The nanobody covered a surface made of a helix, a nearby strand and the adjoining loops on the single-stranded DNA-binding protein from Ligilactobacillus. None of the binders was made or tested, and every structure and binding effect described here was computed.

Target sequence: MNQFAGIGRLTKDVQIRQTSSGKSVGSFTLAINGYNDHTDFIRCQIWDKRADNLAKFTHKGSQIGVTGRINTGSYQDRDGKTVYTTDVVVGQFDLLDPKQDKPDPYNQQNVDDGGVNGPQTDDGQQIDIQDDDLPF

Starting nanobody: QVQLQESGGGLVQAGGSLRLSCAASGSSFGSAYMGWYRQAPGKQRELVAHSTYRGYTRYADSVKGRFTISRDNAKNTVYLQMNSLKPEDTAVYYCNAARLNANNEADEYWGQGTQVTVSS

Co-folded model of the target and the binder:
């Protein structure tokens, strides 16, 4: 069994990149509040049309539910060091923010301010992703 | 299933204003993405502005401060107020609407387009 399920908020906008074969991959980090005010930051990848759709329908601070599987890997950096990775590969997502009847203080007209406070994860090093790595 | 009809295009002098409208028929878009794209001759279609189901808006850098997107969900209509128009804004403007299905795929709909021409 390899299953992830979690609810959290995007720490920044989903970042879309293309593989060498032209398929879309989206990268994002999910901030999940835990017990005792602890927050877990979970790196996620999402593929193809789902990646494009997630990026289109969400923004920094959006609350989403994620189901998927945990994927591990490694690559060598420019110095030849092996870097180990752990990511959730998203299978399904749910948009969990309520519909807006009135503007909330976070979602202001014509302004995308950084209203969500918390540790930001840098975009990690890019991974060349082959078509046969698609989980779906 | 869903049809989008743009209106409000035309010829205007530089510095002028236009208001585009896009009416959707067939279903409610209270939870839909709605936006405006434009395509100038010989160029790729580009995003101008969009509004998400939560009312979050995003604009292309070239139009920030001059264009405003708004929605009337009761009328299933999205508007683009275009102020301080420049000749570079000359293009066919397309309305776009999208909804997510249960498989996280988007059902997308496009209007036929309305011509905006800004004379110098």
């Amino acid at each position: 069994m390899n299953q992830f399920a979690g609810i959290g908020r995007l720490t920044k906008d989903v970042q879309i990149r293309q593989t060498s074969s032209g398929k879309s991959v989206g990268s994002f980090t999910l901030a999940i509040n835990g017990y005792n005010d602890h927050t877990d930051f979970i790196r996620c990848q999402i593929w193809d049309k789902r990646a494009d759709n997630l990026a289109k329908f969400t923004h920094k601070g959006s609350q989403i539910g994620v189901t998927g599987r945990i994927n591990t890997g490694s690559y060598q950096d420019r110095d030849g060091k092996t870097v180990y990775t752990t990511d959730v590969v998203v299978g399904q997502f749910d948009l969990l923010d309520p519909k807006q009847d009135k503007p909330d203080p976070y979602n202001q007209q014509n302004v995308d301010d950084g209203g969500v406070n918390g540790p930001q994860t840098d975009d990690g090093q890019q991974i060349d992703i082959q078509d046969d790595d698609l989980p779906f | 299933q869903v049809q989008l009809q743009e209106s409000g295009g035309g010829l205007v002098q530089a510095g002028g204003s236009l208001r585009l409208s896009c009416a959707a028929s067939g279903s409610s878009f209270g939870s839909a993405y709605m936006g405006w794209y434009r395509q100038a001759p010989g160029k790729q279609r580009e995003l101008v502005a969009h509004s998400t189901y939560r009312g979050y808006t995003r604009y292309a850098d070239s139009v920030k401060g001059r264009f405003t997107i708004s929605r009337d969900n009761a009328k299933n209509t999205v508007y683009l107020q275009m102020n301080s128009l420049k000749p570079e804004d000359t293009a066919v403007y397309y309305c776009n609407a999208a909804r997510l299905n249960a498989n996280n795929e988007a059902d997308e709909y496009w209007g036929q387009g309305t011509q905006v021409t800004v004379s110098s």

Residues are numbered sequentially along each chain, not by an antibody scheme. The starting nanobody served as the first best design so far.

## Design 1: R99L and L100V

Both replacements fell in CDR3, where Arg99 grazed the target's Phe57 and Leu100 packed against its Asn53, Phe57, Phe93 and Leu95. When assessed, the variant was predicted to underperform the starting nanobody. It had no reliable pose. Valine may have been too short for that largely hydrophobic patch, though either replacement could have been responsible.

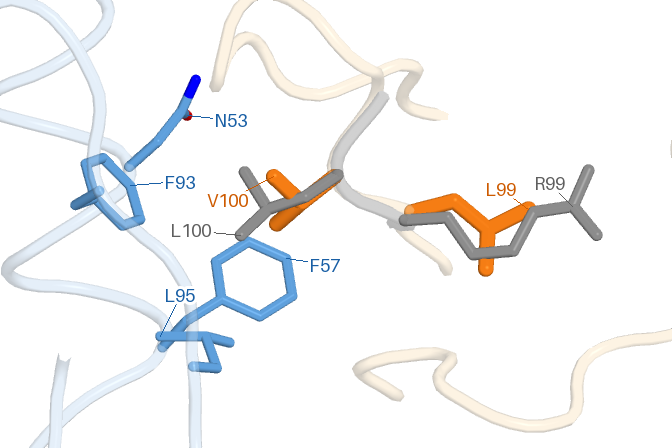
R99L and L100V, overlaid on the earlier pose near target Asn53, Phe57, Phe93 and Leu95, with old side chains gray, new ones orange and target residues blue. The close-ups each come from a single predicted structure, whose polar contacts are dashed; only those that persist from model to model count as bonds in the text.

## Design 2: Y56H and A98M

The binder's Tyr56, in CDR2, lay against target His59 and Asn107, while its Ala98, in CDR3, brushed target Lys56 and Phe57. Of this variant and the starting nanobody, the better predicted binder was the starting nanobody. The variant's placement was uncertain, so contacts could not explain the result.

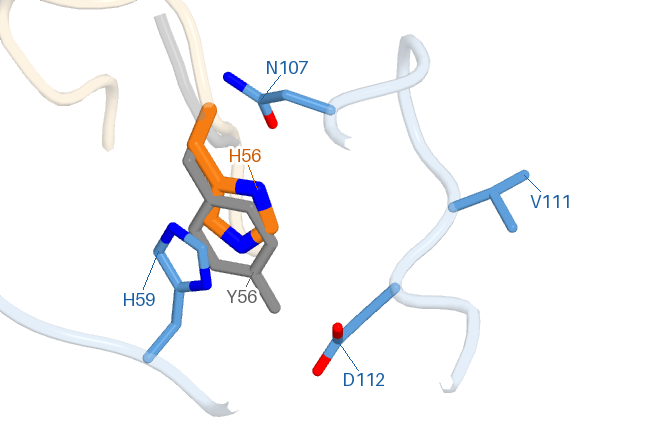
Y56H, overlaid on the earlier pose near target His59, Asn107, Val111 and Asp112.

## Design 3: H50R and Y53F

In CDR2, His50 lightly touched the target's Lys56, and Tyr53 rested on its Leu95. Against the target, the variant was predicted to perform worse than the starting nanobody. No dependable pose emerged. An arginine near that lysine might have been repelled, but the tyrosine's hydroxyl was removed at the same time.

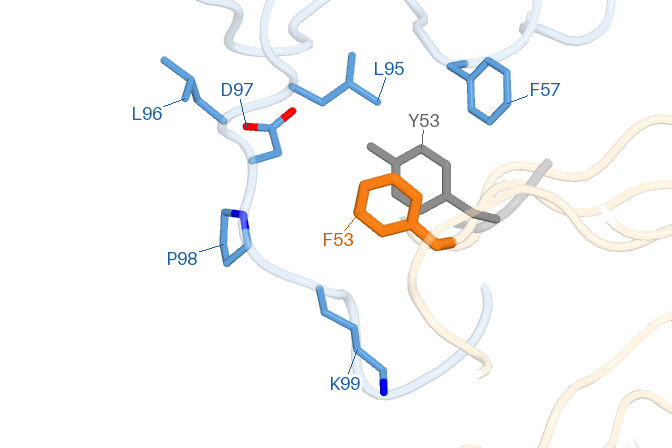
Y53F beside target Phe57 and Leu95 through Lys99.

## Design 4: T52L

Thr52, in CDR2, made only slight contact with target Lys56. On assessment, T52L was predicted to outperform the starting nanobody, and it became the best design so far. The leucine packed against target Phe57 and Thr58 in a shifted pose. This added nonpolar contact probably outweighed the loss of a backbone hydrogen bond between binder Asn103 and target Arg50.

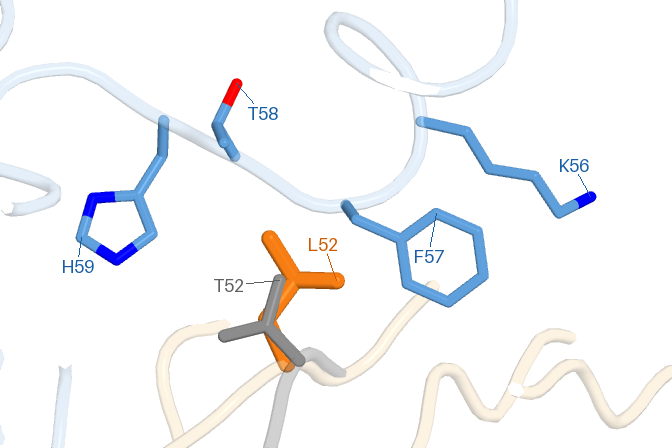
T52L near target Lys56, Phe57, Thr58 and His59, with the old binder overlaid on the new pose.

## Design 5: Y56R and N96Y

The binder's Tyr56 leaned on target His59, and its Asn96, at the base of CDR3, hydrogen-bonded to target Lys56. Of the two designs, the best so far was predicted to bind far better than this variant. No trustworthy pose was found. Removing both an aromatic ring and a small partner for the lysine may have been costly, but their effects could not be separated.

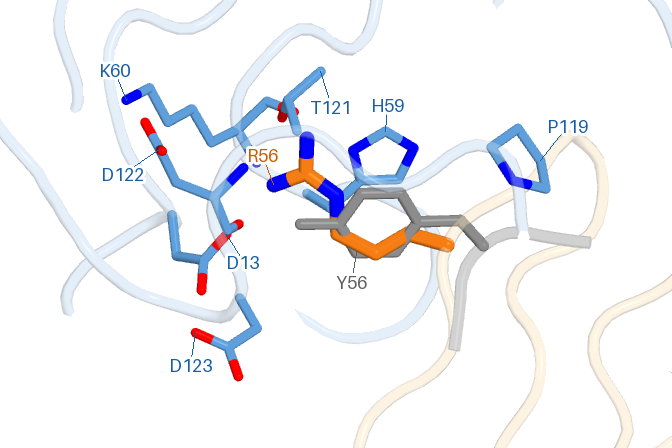
Y56R, overlaid on the earlier pose near target Asp13, His59, Lys60, Asp122 and Asp123.

## Design 6: L100M

Leu100 of CDR3 sat among the target's Asn53, Phe57, Phe93 and Leu95. Against the target, L100M fared worse in the prediction than the best design so far. Methionine reached the same residues, and the binder moved, bringing its Ala98 against target Lys56 and its Asn104 against target Gln92. The contacts did not explain the decline, although branched leucine may have fitted more snugly than flexible methionine.

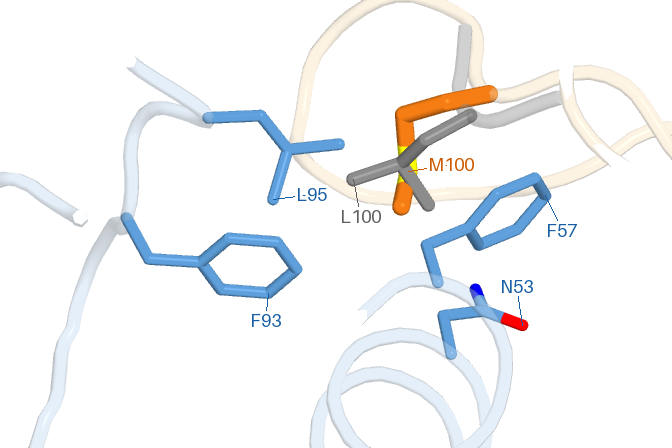
L100M among target Asn53, Phe57, Phe93 and Leu95.

## Design 7: Y56T

This replacement changed only the binder's Tyr56, which packed against target His59. The assessed variant was predicted to underperform the best design so far. In an altered pose, threonine still touched His59 and also hydrogen-bonded to it. That bond apparently did not make up for losing the broad ring.

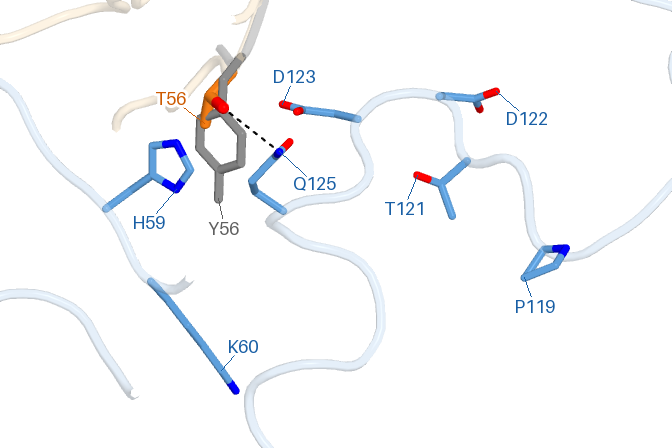
Y56T near target His59, Lys60, Pro119 and Thr121.

## Design 8: T57H

Thr57, in CDR2, had no consistent contact with the target. Between T57H and the best design so far, neither was the clearly better predicted binder, and the replacement was not kept. Histidine skimmed target Asp113 and Gly115, and a shift gave binder Ala102 a backbone hydrogen bond to target Gln92. The position was probably too peripheral to matter much.

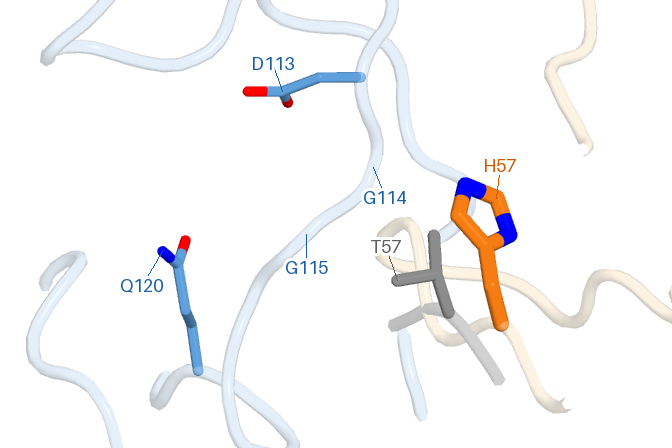
T57H near target Asp113, Gly114, Gly115 and Gln120.

## Design 9: Y56V

Here valine replaced the binder's Tyr56, the ring resting on target His59. Against the target, Y56V was predicted to do worse than the best design so far. Valine kept the His59 contact, but as the pose moved, binder Tyr53 left target Lys99 and binder Asn103 regained its bond to target Arg50. With small polar and small nonpolar side chains both falling short, tyrosine's size and flat shape seemed to matter.

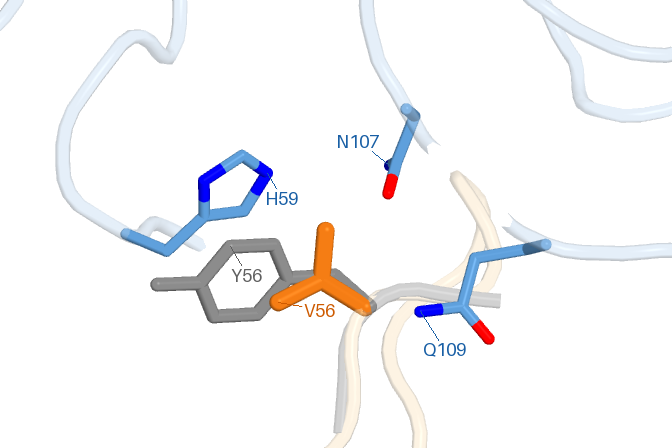
Y56V near target His59, Asn107 and Gln109, with the old binder overlaid on the new pose.

## Design 10: E108K

Glu108, in CDR3, formed a salt bridge with the target's Lys56. Once assessed, E108K was expected to underperform the best design so far. The new lysine put a positive charge close to Lys56, and the binder shifted. Turning attraction into repulsion was the likely cause, and the return of the bond from binder Asn103 to target Arg50 did not compensate.

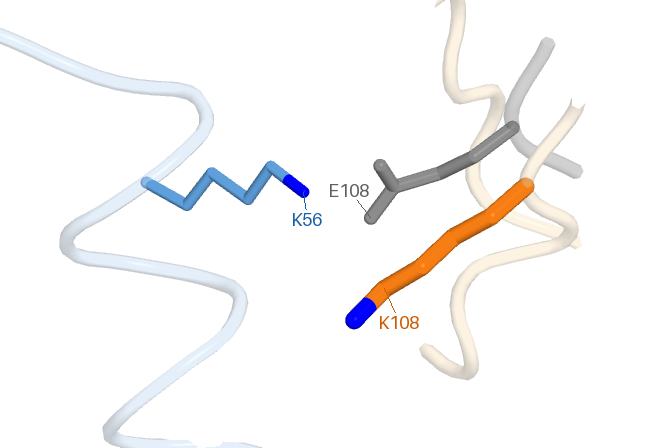
E108K beside target Lys56.

## Design 11: Y33R

Tyr33, in CDR1, packed against target Lys56 and Phe57. Of Y33R and the best design so far, the latter was the better predicted binder. Arginine retained only the Phe57 contact. In the changed pose, binder Glu108 lost its salt bridge to Lys56, although binder Asn103 again bonded to target Arg50. A positive side chain probably suited the lysine's surroundings less well than a neutral ring.

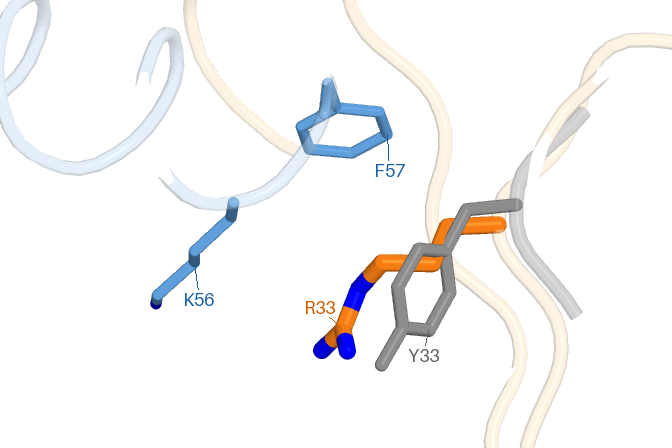
Y33R beside target Lys56 and Phe57.

## Design 12: Y33F and R54T

The binder's Tyr33 lay on target Lys56 and Phe57, and its Arg54, in CDR2, now lay on target Pro98. Against the target, the variant was predicted to perform better than the best design so far, and both replacements were carried forward.

Phenylalanine preserved both of tyrosine's contacts, and threonine packed against target Asp97. As the pose adjusted, binder Tyr53 settled against Asp97, hydrogen-bonded to its backbone and formed a backbone-to-backbone bond with target Gln100, while binder Leu52 left target Thr58. A closer fit of CDR2 along this loop may explain the gain, but neither replacement was tried alone.

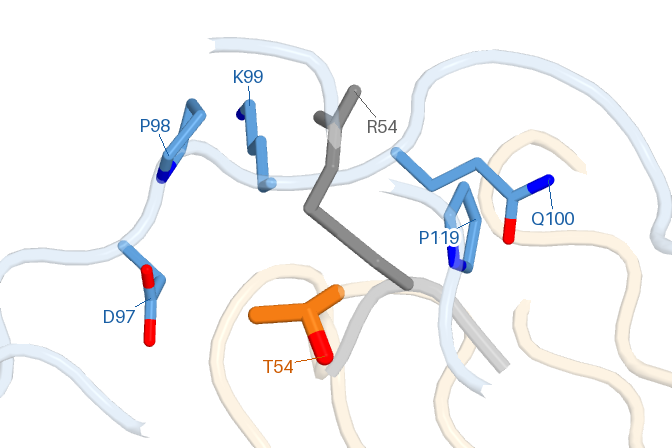
R54T near target Asp97, Pro98, Lys99, Gln100 and Pro119.

## Design 13: L52W

Leu52, in CDR2, rested against target Phe57. On assessment, L52W was predicted to underperform the best design so far. Tryptophan touched target Phe57 and His59 and hydrogen-bonded to the backbone of target Lys56. The binder moved, gaining a bond from its Thr54 to His59 but losing the one from its Asn96 to Lys56. The position seemed to suit a medium-sized hydrophobe, with threonine too small or polar and tryptophan too bulky.

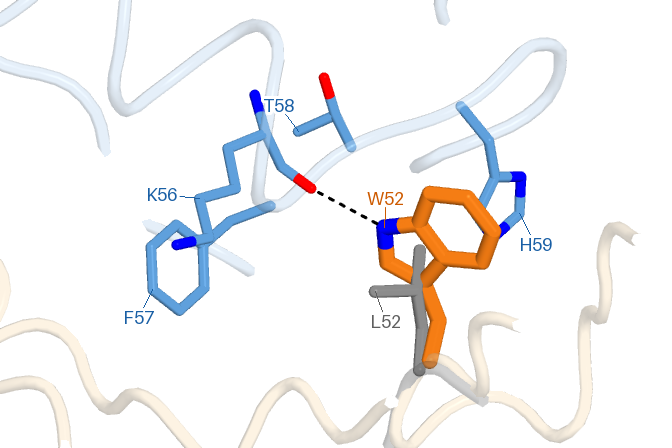
L52W near target Lys56, Phe57, Thr58 and His59, with the old binder overlaid on the new pose.

## Design 14: F33Q and N104F

The binder's Phe33 covered target Lys56 and Phe57. Its Asn104, in CDR3, packed against target Arg50 and Phe93, and made hydrogen bonds through its own backbone to target Asn53 and to the backbone of Phe93. Of the two designs, the best so far was by a wide margin the better predicted binder. The variant could not be placed reliably. Losing the ring, losing the hydrogen-bonding amide, or both could have been responsible.

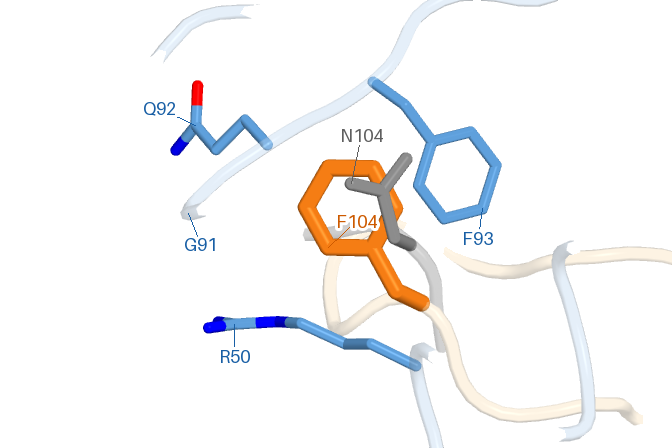
N104F near target Arg50, Gly91, Gln92 and Phe93.

## Design 15: R99W and E105Q

In CDR3, Arg99 grazed target Phe57 and Glu105 grazed target Asn53. Against the target, the variant's predicted performance was on par with the best design so far, and neither replacement was retained. Tryptophan still only brushed Phe57, and glutamine lightly touched target Lys49, Arg50 and Asn53. Both positions probably lay at the margin of the interface.

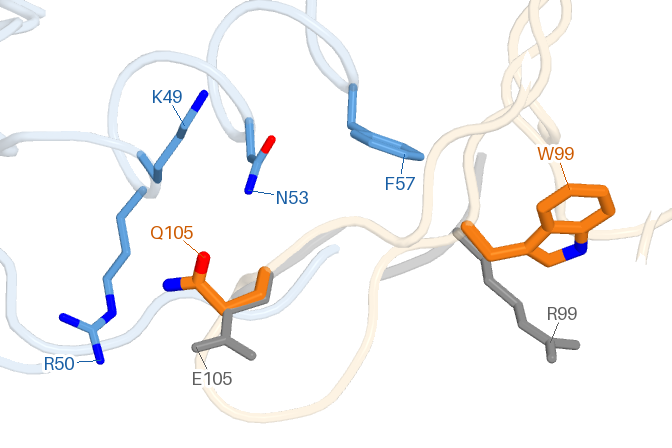
R99W and E105Q near target Lys49, Arg50, Asn53 and Phe57.

## Design 16: A32Q

Ala32, in CDR1, only just reached target Phe57. When assessed, A32Q was predicted to outperform the best design so far, and it was kept. In a shifted pose, glutamine packed against Phe57. Its longer side chain probably covered ring surface that alanine had left exposed.

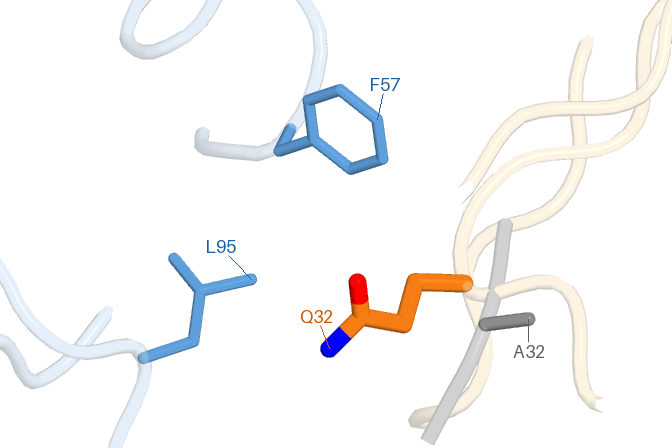
A32Q beside target Phe57 and Leu95.

## What the predictions favored

The best design overall carried A32Q, Y33F, T52L and R54T. It was predicted to bind far better than the starting nanobody, with a confidently modelled interface.

Final nanobody: QVQLQESGGGLVQAGGSLRLSCAASGSSFGSQFMGWYRQAPGKQRELVAHSLYTGYTRYADSVKGRFTISRDNAKNTVYLQMNSLKPEDTAVYYCNAARLNANNEADEYWGQGTQVTVSS

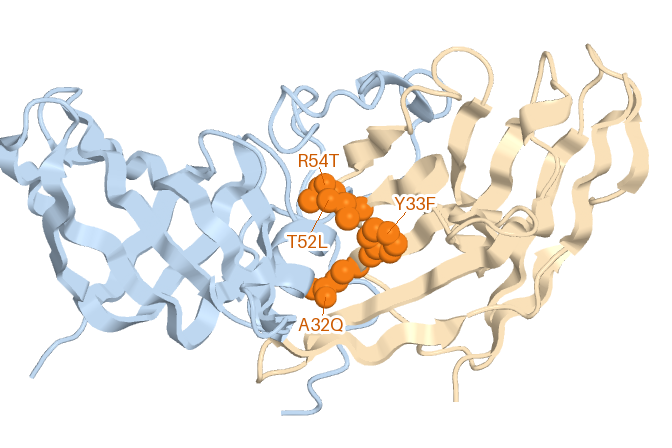
The whole final complex, with the target pale blue, the binder pale orange and side chains that differ from the start shown as orange spheres.

The predictions favored enclosing the target's Phe57, which ended up contacted by binder Gln32, Phe33, Leu52, Ala98, Leu100 and Ala106. The preferred binder side chains were one longer than alanine at 32, a neutral aromatic ring at 33, and leucine at both 52 and 100. Leu100 also reached target Phe93 and Leu95.

The target's Lys56 was best met by an acid and neutral polar partners, supplied by binder Glu108, Asn96 and framework Tyr37. Tyrosine was favored at binder position 56, against target His59. Binder Tyr53 and Thr54 lay along the target's Asp97 loop, and binder Asn104 bonded to target Asn53 and Phe93, though none of these was varied alone. The binder's Arg58, never replaced, formed a salt bridge with target Asp13.

The predictions argued against positive charge near target Lys56, small side chains at binder position 56, tryptophan at 52 and methionine at 100. Added hydrogen bonds were not enough to improve predicted binding when they came at the expense of a well-fitting side chain.